# Editing a minibinder against an L,D-transpeptidase

The target, an L,D-transpeptidase from Actinomycetota or one domain of it: MRLVVSRSRYRATLFDRGRVIWTSPIGVGAPSTPTPAGAFWVREKFRVTTLGGSFGPRAIGTSNYSTLSDWPGGGVIGLHGTNEPDLIPGRPSHGCIRIPNQAITRLYDLLPIGTPITIG

The starting design, an 89-residue minibinder: GAERLAKITVEVTLPKEPSEDALKSLPVVESEFGDPSLEEIDRIFEEAVEEAKREGALRFTITFPILESKVDQAIERFMELIREYRANQ

Here is the predicted structure of the unmutated complex.
């Protein structure tokens, strides 16, 4: 399985052996705080029983680290839900990838720890 | 009324590079702390790591209740702790 993130198309797509099994529009980092490009992997996963907070019901930590000091989470660039769904698609974040809450709930269930992530 | 509680479940692996077999070993480590402070979150992580090591597990799950207003901060702290732990292995 492989997760492919396109910053220019504002879209993430999960492939299983070359087949699309999930896709969503996304929000990415603002121009001043860009989501870093490259090859990464799913490092940890968080489930929350409510839709509270800016991360929504799911968060996924990755091996992608911001070089900017003072980022929350020790600089870890993640994928998470949102309490601002109207900002998707777009560049609203400080580097994290925002996904609509229903879409990230489905992604969470499909996405094993260790899955490769390509961010272009 | 009383501030609403959420429940966080964290799925973590200990290897620097995760493996397929590590994902099949799933001991659940439940925390005893309700609505923990940031210092207690540090302890939750440390205790979960030690429990996973004691059980011979490379992957574990931590579950605990927390106030909704603290969820984002707790997630951010766990991400930081996991990064620091992996960097020191």
């Amino acid at each position: 399985m492989r997760l492919v993130v396109s910053r220019s198309r504002y879209r993430a797509t999960l492939f299983d052996r070359g087949r699309v099994i999930w896709t969503s529009p996304i929000g990415v980092g603002a121009p001043s705080t860009p989501t870093p490009a490259g090859a990464f992997w799913v490092r940890e996963k968080f489930r929350v029983t409510t839709l509270g907070g800016s991360f929504g019901p799911r968060a996924i930590g990755t091996s992608n680290y911001s070089t900017l000091s003072d980022w929350p989470g020790g600089g870890v660039i993640g994928l998470h839900g949102t309490n601002e769904p109207d900002l998707i698609p777009g560049r609203p974040s400080h580097g994290c990838i925002r996904i609509p809450n229903q879409a990230i709930t489905r992604l969470y269930d499909l996405l094993p720890i260790g899955t490769p992530i390509t961010i272009g | 009324g009383a501030e609403r509680l959420a429940k966080i479940t964290v799925e973590v692996t200990l290897p620097k590079e995760p493996s397929e077999d590590a994902l099949k070993s799933l001991p659940v480590v439940e925390s005893e702390f309700g609505d923990p402070s940031l210092e207690e979150i540090d302890r939750i992580f440390e205790e979960a790591v030690e429990e996973a090591k004691r059980e011979g597990a490379l992957r574990f799950t931590i579950t605990f209740p927390i106030l909704e207003s603290k969820v984002d901060q707790a997630i951010e702290r766990f991400m930081e702790l996991i990064r620091e732990y992996r960097a020191n292995q």

The site has two parts. Binder strand 1 pairs through backbone hydrogen bonds with target Lys45, Arg47 and Thr49. Binder helix 3 lies across the hydrophobic side chains of target Phe46, Val48 and Phe55 and reaches the loop around target Gly73.

All structures and binding effects here are computed, and only experiments could confirm them. Each trial edits the parent sequence, meaning the best design so far. Residues belong to the binder unless marked as the target's.

## Trial 1. Glu11 to Arg and Glu68 to Leu

Glu11, in strand 1, pairs with the backbone of target Lys45 and touches target Ile113. Glu68, in a loop, hydrogen-bonds to target Thr50. The predicted effect of these edits is much weaker binding, and both are dropped.

The variant has no reliable bound position. Arg11 may be repelled by target Lys45, and the leucine side chain cannot hydrogen-bond, so either edit could be responsible.

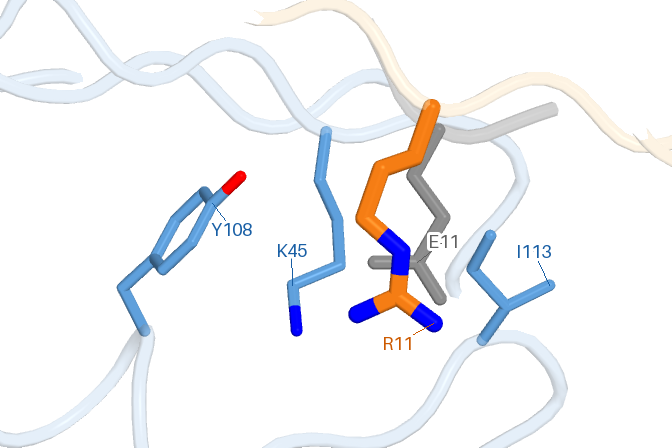
Glu11 to Arg, with the old side chain gray, the new one orange, and target Lys45, Tyr108 and Ile113 blue. The close-ups each come from a single predicted structure, whose polar contacts are dashed; the text follows the consensus of the predictions, so the two can differ.

## Trial 2. Pro18 to Leu and Arg86 to Ile

Pro18, in a loop, has no lasting contact, while Arg86, in helix 3, lies against the like-charged target Arg43. Placed in the parent sequence, the edits leave predicted binding about where it was and are not kept.

Ile86 still touches target Arg43, Leu18 finds no partner, and Glu11 gains a salt bridge with target Lys45. Removing an apparent repulsion does not guarantee a net gain.

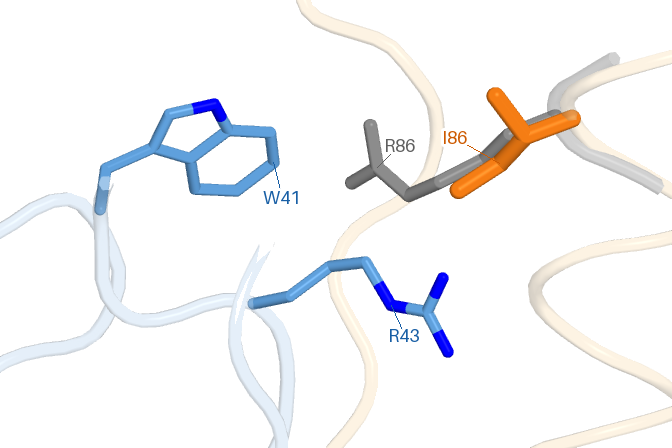
Arg86 to Ile, with target Trp41 and Arg43.

## Trial 3. Thr13 to Val, Glu20 to Leu and Glu76 to Lys

Thr13, in strand 1, grazes target Arg43 and Ile113. Glu20, in helix 1, has no regular partner, and Glu76, in helix 3, meets target Phe55, Pro72 and Gly73. Grafting the edits onto the parent sequence leaves its modelled grip essentially unchanged, so they are set aside.

Val13 rests against target Ile113 and Leu20 brushes target Gly114, while Lys76 loses target Gly73. Small gains and losses may cancel.

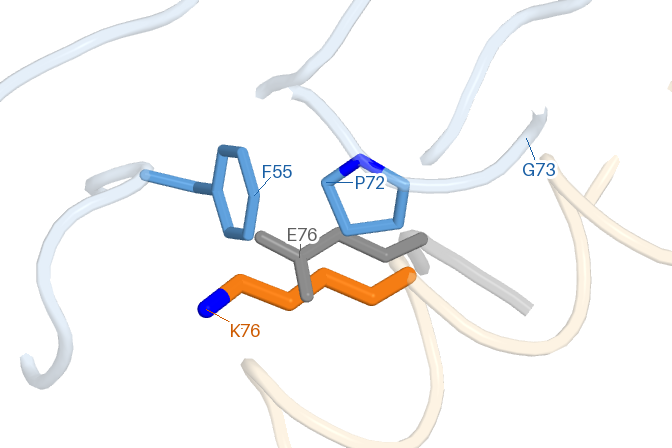
Glu76 to Lys, with target Phe55, Pro72 and Gly73.

## Trial 4. Pro18 to Leu, Leu23 to Phe and Met79 to Ile

Neither Pro18 nor Leu23, in helix 1, contacts the target consistently. Met79, in helix 3, touches target Phe46, Gly73 and Val76 and has a backbone hydrogen bond to target Arg43. With the edits in place, predicted binding is weaker, and the parent sequence stands.

Leu18 reaches target Trp41 and Gly114, and Phe23 grazes target Ile113, but Ile79 loses the hydrogen bond and target Gly73. Branched isoleucine may follow this surface less well than flexible methionine.

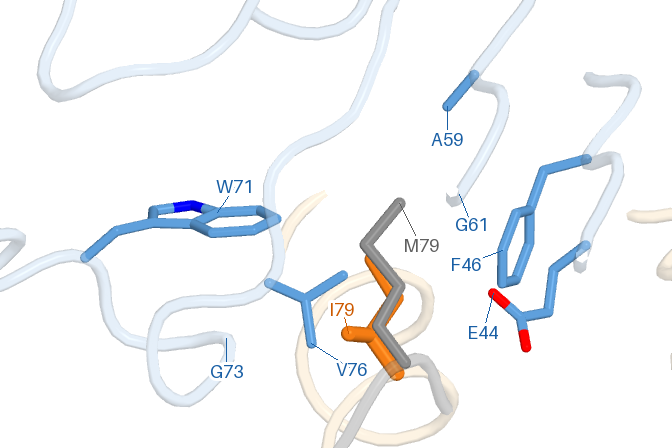
Met79 to Ile, with target residues including Phe46, Gly73 and Val76.

## Trial 5. Thr13 to Val, Glu20 to Leu and Phe78 to His

Thr13 and Glu20 make little or no contact, whereas Phe78, in helix 3, lies against target Phe46. The computed effect is stronger binding, and this variant becomes the parent sequence.

Val13 and Leu20 place nonpolar side chains against target Ile113 and Gly114, respectively, and His78 still meets target Phe46. Trial 3 shares the first two edits, so either His78 helps or Lys76 masks their benefit there.

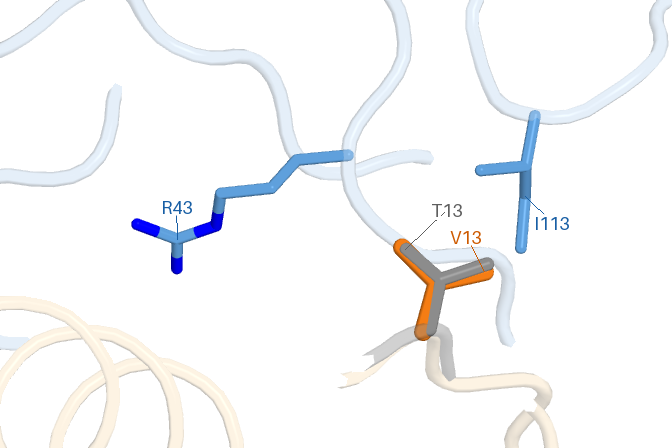
Thr13 to Val, with target Arg43 and Ile113.

## Trial 6. Ala6 to Leu and Asp72 to Glu

Ala6, in strand 1, skims target Val48, Thr49 and Thr50. Asp72, in helix 3, fits against target Gly53, Ser54 and Phe55, hydrogen-bonding to the serine's backbone and side chain. The edits shift predicted binding unfavorably and are discarded.

Leu6 contacts target Val48 and Thr50, but Glu72 disengages. Its extra methylene probably carries the carboxylate out of hydrogen-bonding position.

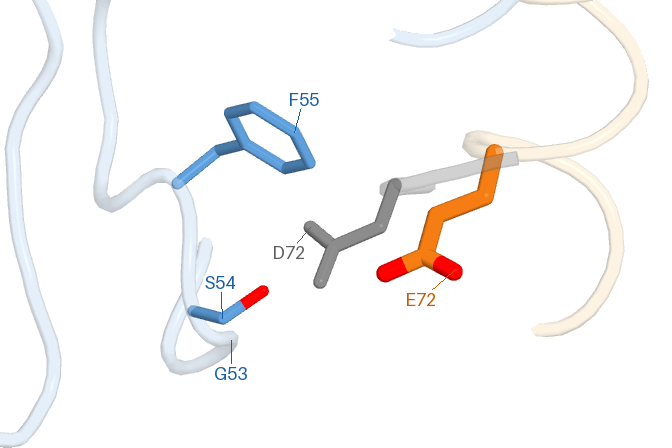
Asp72 to Glu, with target Gly53, Ser54 and Phe55.

## Trial 7. Val10 to Leu and Arg83 to Trp

Val10, in strand 1, touches target Phe46. Arg83, in helix 3, lies along target Tyr65 and Val76 and hydrogen-bonds to the backbone of target Gly74. Adding these edits loosens the modelled grip, so neither is kept.

Leu10 retains its contact, but Trp83 touches only target Tyr65. A rigid indole seems a poor substitute for arginine's long, flexible hydrogen-bond donor, although the larger Leu10 may also contribute.

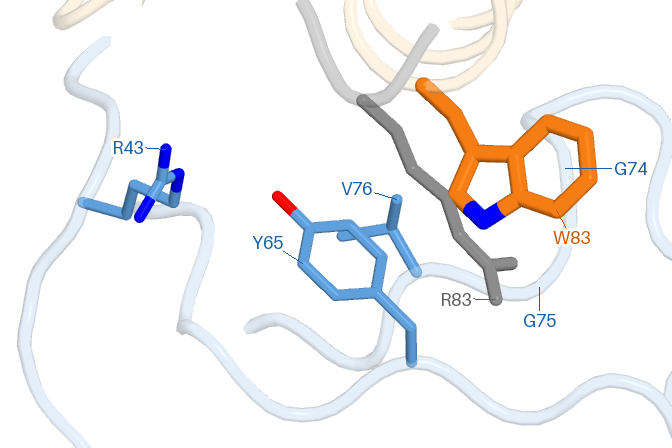
Arg83 to Trp, with target residues including Tyr65, Gly74 and Val76.

## Trial 8. Val10 to Thr and Glu11 to Leu

Val10 rests on target Phe46, and Glu11 meets target Lys45 and Ile113. With both replaced, predicted binding is far weaker than for the parent sequence, which is retained.

No dependable complex emerges, so contacts cannot explain the loss. Threonine would put a hydroxyl beside a hydrophobic ring, and leucine would remove a polar group near target Lys45.

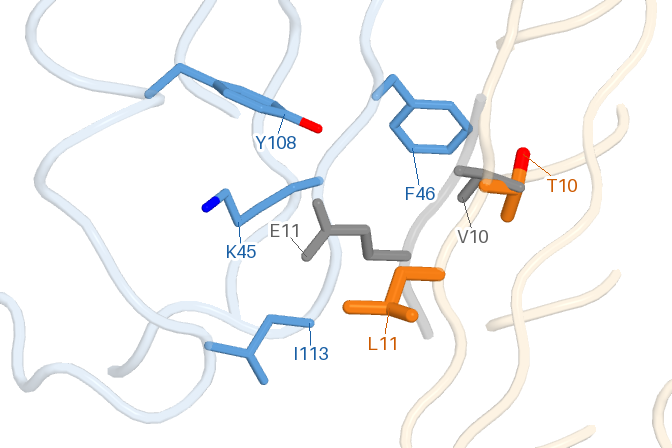
Glu11 to Leu and Val10 to Thr, laid onto the parent sequence's pose, with target Lys45, Phe46, Tyr108 and Ile113.

## Trial 9. Ala6 to Ser and Glu11 to Tyr

Ala6 makes only glancing contacts, while Glu11 pairs with target Lys45 and touches target Ile113. The expected effect is that binding gets much weaker, and the edits are rejected.

Ser6 hydrogen-bonds to target Thr50 and Tyr11 keeps the backbone pairing, but the binder shifts, and helix 3 loses contacts with target Glu44, Ala59 and Gly73. Accommodating the bulky ring may displace it.

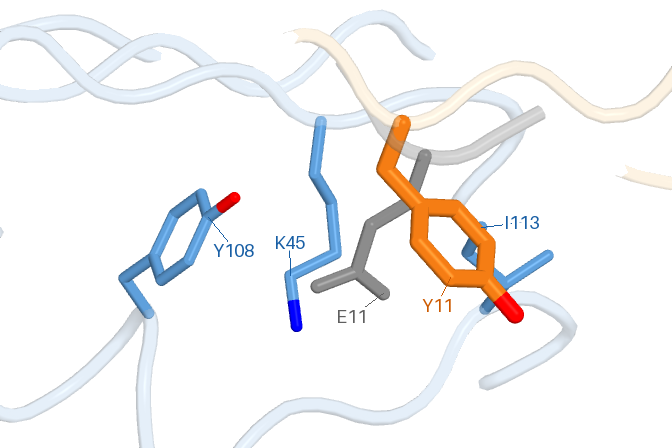
Glu11 to Tyr, with target Lys45, Tyr108 and Ile113.

## Trial 10. Leu5 to Asn and Glu80 to Leu

Leu5, in strand 1, just reaches target Thr50, and Glu80, in helix 3, touches target Gly74. The edits leave computed binding roughly where it was and are not carried forward.

Asn5 remains marginal, and Leu80 touches target Gly73 instead. Both positions appear tolerant of a change in polarity.

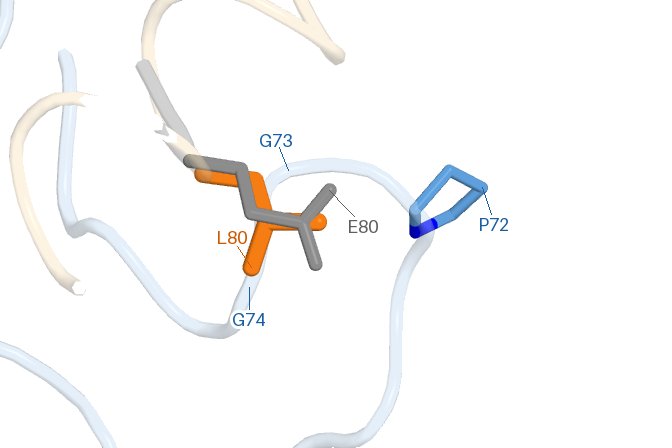
Glu80 to Leu, with target Pro72, Gly73 and Gly74.

## Trial 11. Val10 to Gln and Asp72 to Glu

Val10 contacts target Phe46, and Asp72 hydrogen-bonds to target Ser54. Grafting on this pair loosens the predicted grip, and the parent sequence stays.

Gln10 still meets target Phe46, but Glu72 loses the hydrogen bonds and only brushes target Gly53 and Ser54. The resemblance to trial 6 suggests that side-chain length matters here, though neither trial isolates it.

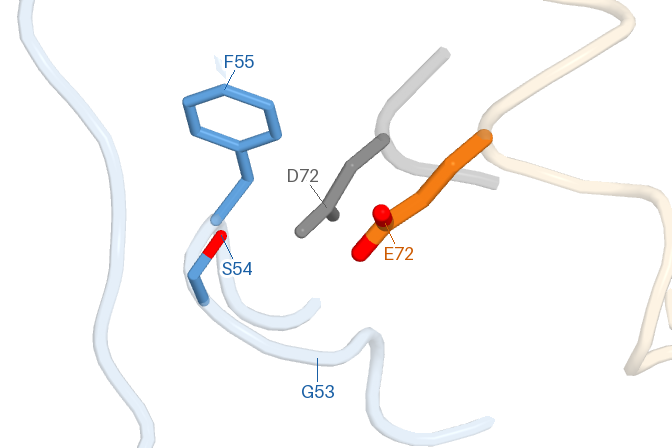
Asp72 to Glu, beside target Gly53, Ser54 and Phe55.

## Trial 12. Glu11 to Gln and Lys16 to Glu

Glu11 meets target Lys45 and Ile113, while Lys16, in a loop, grazes target Trp41. With the edits in place, predicted binding is stronger, and both join the parent sequence.

Gln11 preserves the strand pairing, and Glu16 makes a backbone hydrogen bond to target Trp41. Glutamine keeps glutamate's size and remains polar, which may explain why it is accommodated. A negative charge at position 16 may also suit nearby target Arg43. The two contributions cannot be separated.

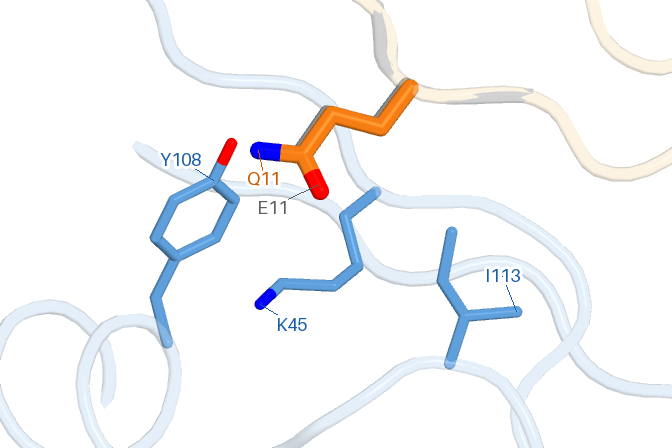
Glu11 to Gln, with target Lys45, Tyr108 and Ile113.

## Trial 13. Lys7 to Arg and Thr9 to Glu

In strand 1, Lys7 and Thr9 pair with the backbones of target Thr49 and Arg47, respectively. The predicted effect is that binding gets neither clearly stronger nor weaker, so the edits are left out.

Both pairings survive, Glu9 forms a salt bridge with target Arg47, and Arg83 loses target Val76. The bridge may only repay the cost of drawing its charges out of water.

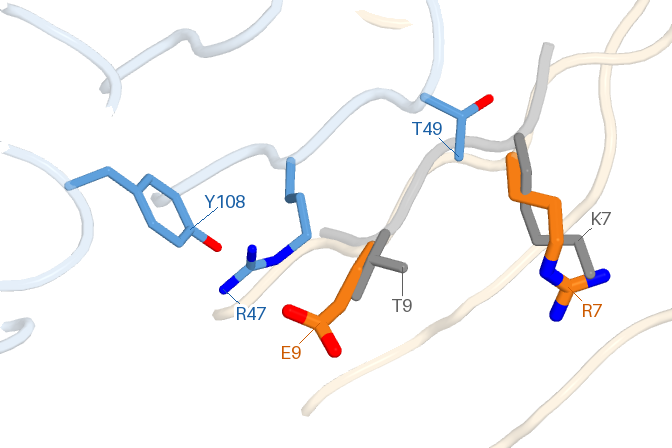
Thr9 to Glu and Lys7 to Arg, with target Arg47, Thr49 and Tyr108.

## Trial 14. Gln11 to Leu and Arg86 to Glu

Gln11 pairs with target Lys45. Arg86 sits against target Arg43 and now forms a salt bridge with target Glu44. The edits shift predicted binding very unfavorably and are dropped.

The variant cannot be placed on the target with confidence. Glu86 may repel target Glu44, but Leu11 also accompanies this result in trial 8, which casts suspicion on position 11.

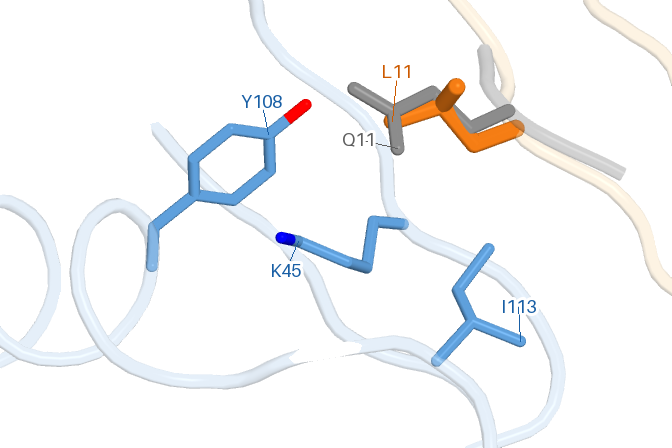
Gln11 to Leu, with target Lys45, Tyr108 and Ile113.

## Trial 15. Lys7 to Arg and Ile75 to Leu

Lys7 pairs with target Thr49, and Ile75, in helix 3, touches target Phe46, Phe55 and Ala59. Grafting the edits onto the parent sequence improves its modelled grip, and both are carried forward.

Arg7 keeps the backbone bonds. Leu75 retains both phenylalanines and trades target Ala59 for target Val48. Moving the side chain's branch outward may fit this hydrophobic patch better. Trial 13 includes Arg7 without a gain, which points toward Leu75 but does not isolate it.

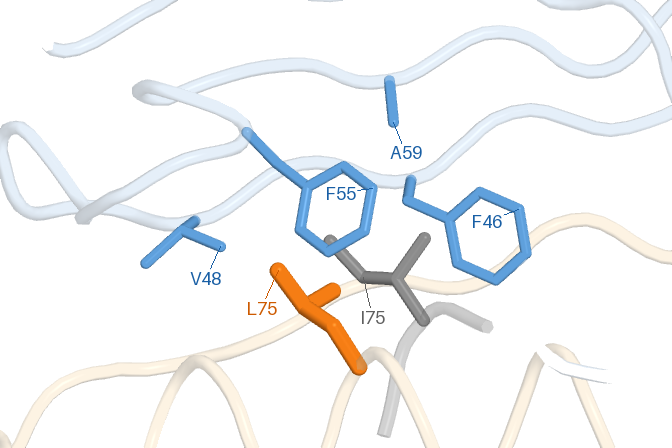
Ile75 to Leu, with target Phe46, Val48, Phe55 and Ala59.

## Trial 16. Thr9 to Glu, Gln11 to Glu and Glu16 to Lys

Thr9 pairs with target Arg47. Gln11 now touches target Lys45 and Ile113 and hydrogen-bonds to target Tyr108, while Glu16 forms a salt bridge with target Arg43. With all three replaced, computed binding is far weaker, and the parent sequence stands.

Glu9 bridges to target Arg47, but Glu11 loses the bond to target Tyr108, and Lys16 leaves target Arg43. These losses probably outweigh the gain, and the neighboring Glu9 and Glu11 may repel each other.

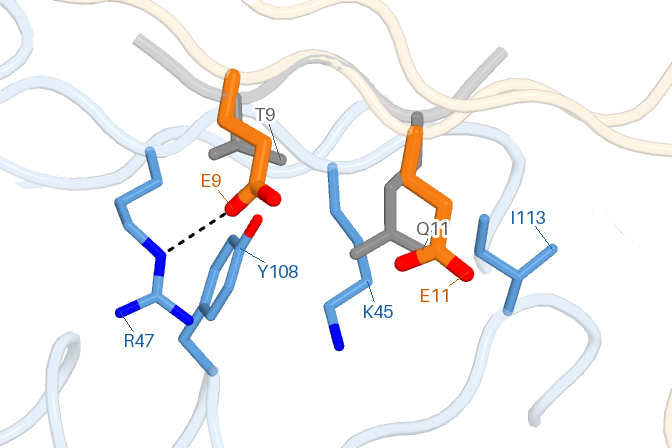
Gln11 to Glu and Thr9 to Glu, with target Lys45, Arg47, Tyr108 and Ile113.

## Trial 17. Arg7 to Lys and Glu16 to Lys

Arg7 pairs with target Thr49, and Glu16 engages target Arg43. Placed in the parent sequence, the two lysines shift predicted binding unfavorably and are not retained.

Both positions keep their backbone hydrogen bonds, but the salt bridge disappears. Charge reversal beside target Arg43 is a likelier cause than the conservative edit at position 7.

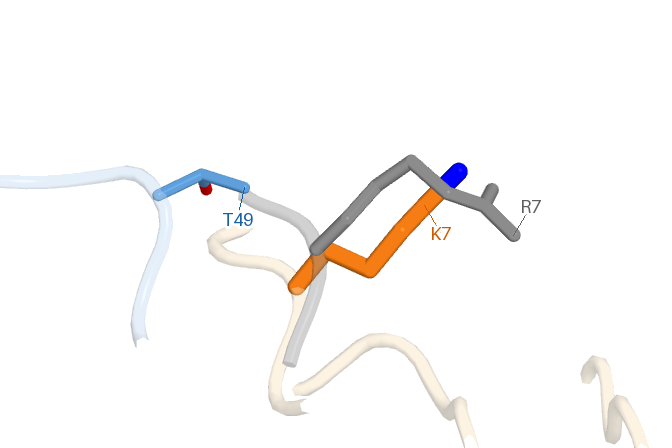
Arg7 to Lys, with target Thr49.

## Trial 18. Thr9 to Glu and Phe60 to Ile

Thr9 pairs with target Arg47, while Phe60, in strand 3, has no persistent target contact. Adding the edits loosens the predicted grip, so neither is kept.

Glu9 again forms its salt bridge and Ile60 stays off the interface, but Gln11 and Leu20 lose packing against target Lys45 and Trp41, respectively. Removing the aromatic ring may disturb the binder's own fold, though the contacts do not establish this.

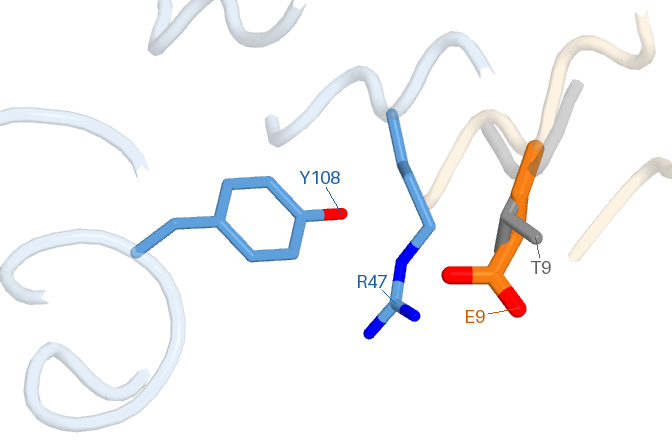
Thr9 to Glu, with target Arg47 and Tyr108.

## The final design and the target's preferences

The best design comes from trial 15 and is predicted to bind far better than the start. Its edits are Lys7 to Arg, Glu11 to Gln, Thr13 to Val, Lys16 to Glu, Glu20 to Leu, Ile75 to Leu and Phe78 to His.

Final sequence: GAERLARITVQVVLPEEPSLDALKSLPVVESEFGDPSLEEIDRIFEEAVEEAKREGALRFTITFPILESKVDQALERHMELIREYRANQ

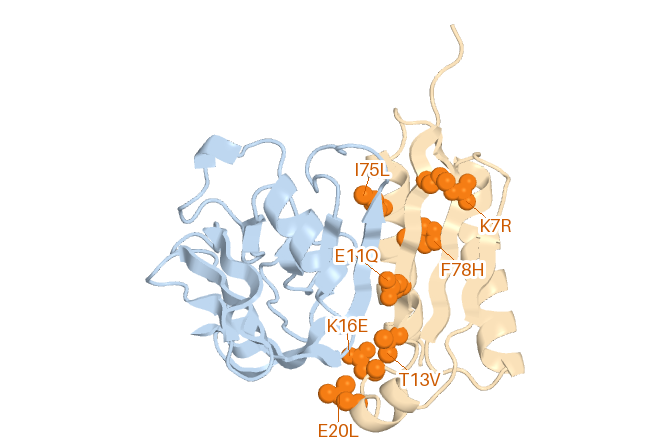
The final complex, with the target pale blue, the binder pale orange and side chains that differ from the start as orange spheres.

The predictions favor a strand whose positions 7, 9 and 11 pair with target Thr49, Arg47 and Lys45. Position 11 appears to need a medium-sized polar side chain, with glutamine reaching target Tyr108. Beyond it, they favor valine at 13 against target Ile113, an acid at 16 beside target Arg43, and nonpolar residues such as Leu20 around target Trp41.

On helix 3, they favor Leu75 and flexible Met79 over target Phe46 and Phe55, flanked by short Asp72 bonding to target Ser54 and long Arg83 bonding to target Gly74.

Because the edits come in groups, each preference is an inference. On that basis, the predictions argue against leucine, tyrosine or arginine at 11, lysine at 16, glutamate at 72, isoleucine at 60 or 79, and tryptophan at 83. An added salt bridge from position 9 shows no predicted benefit.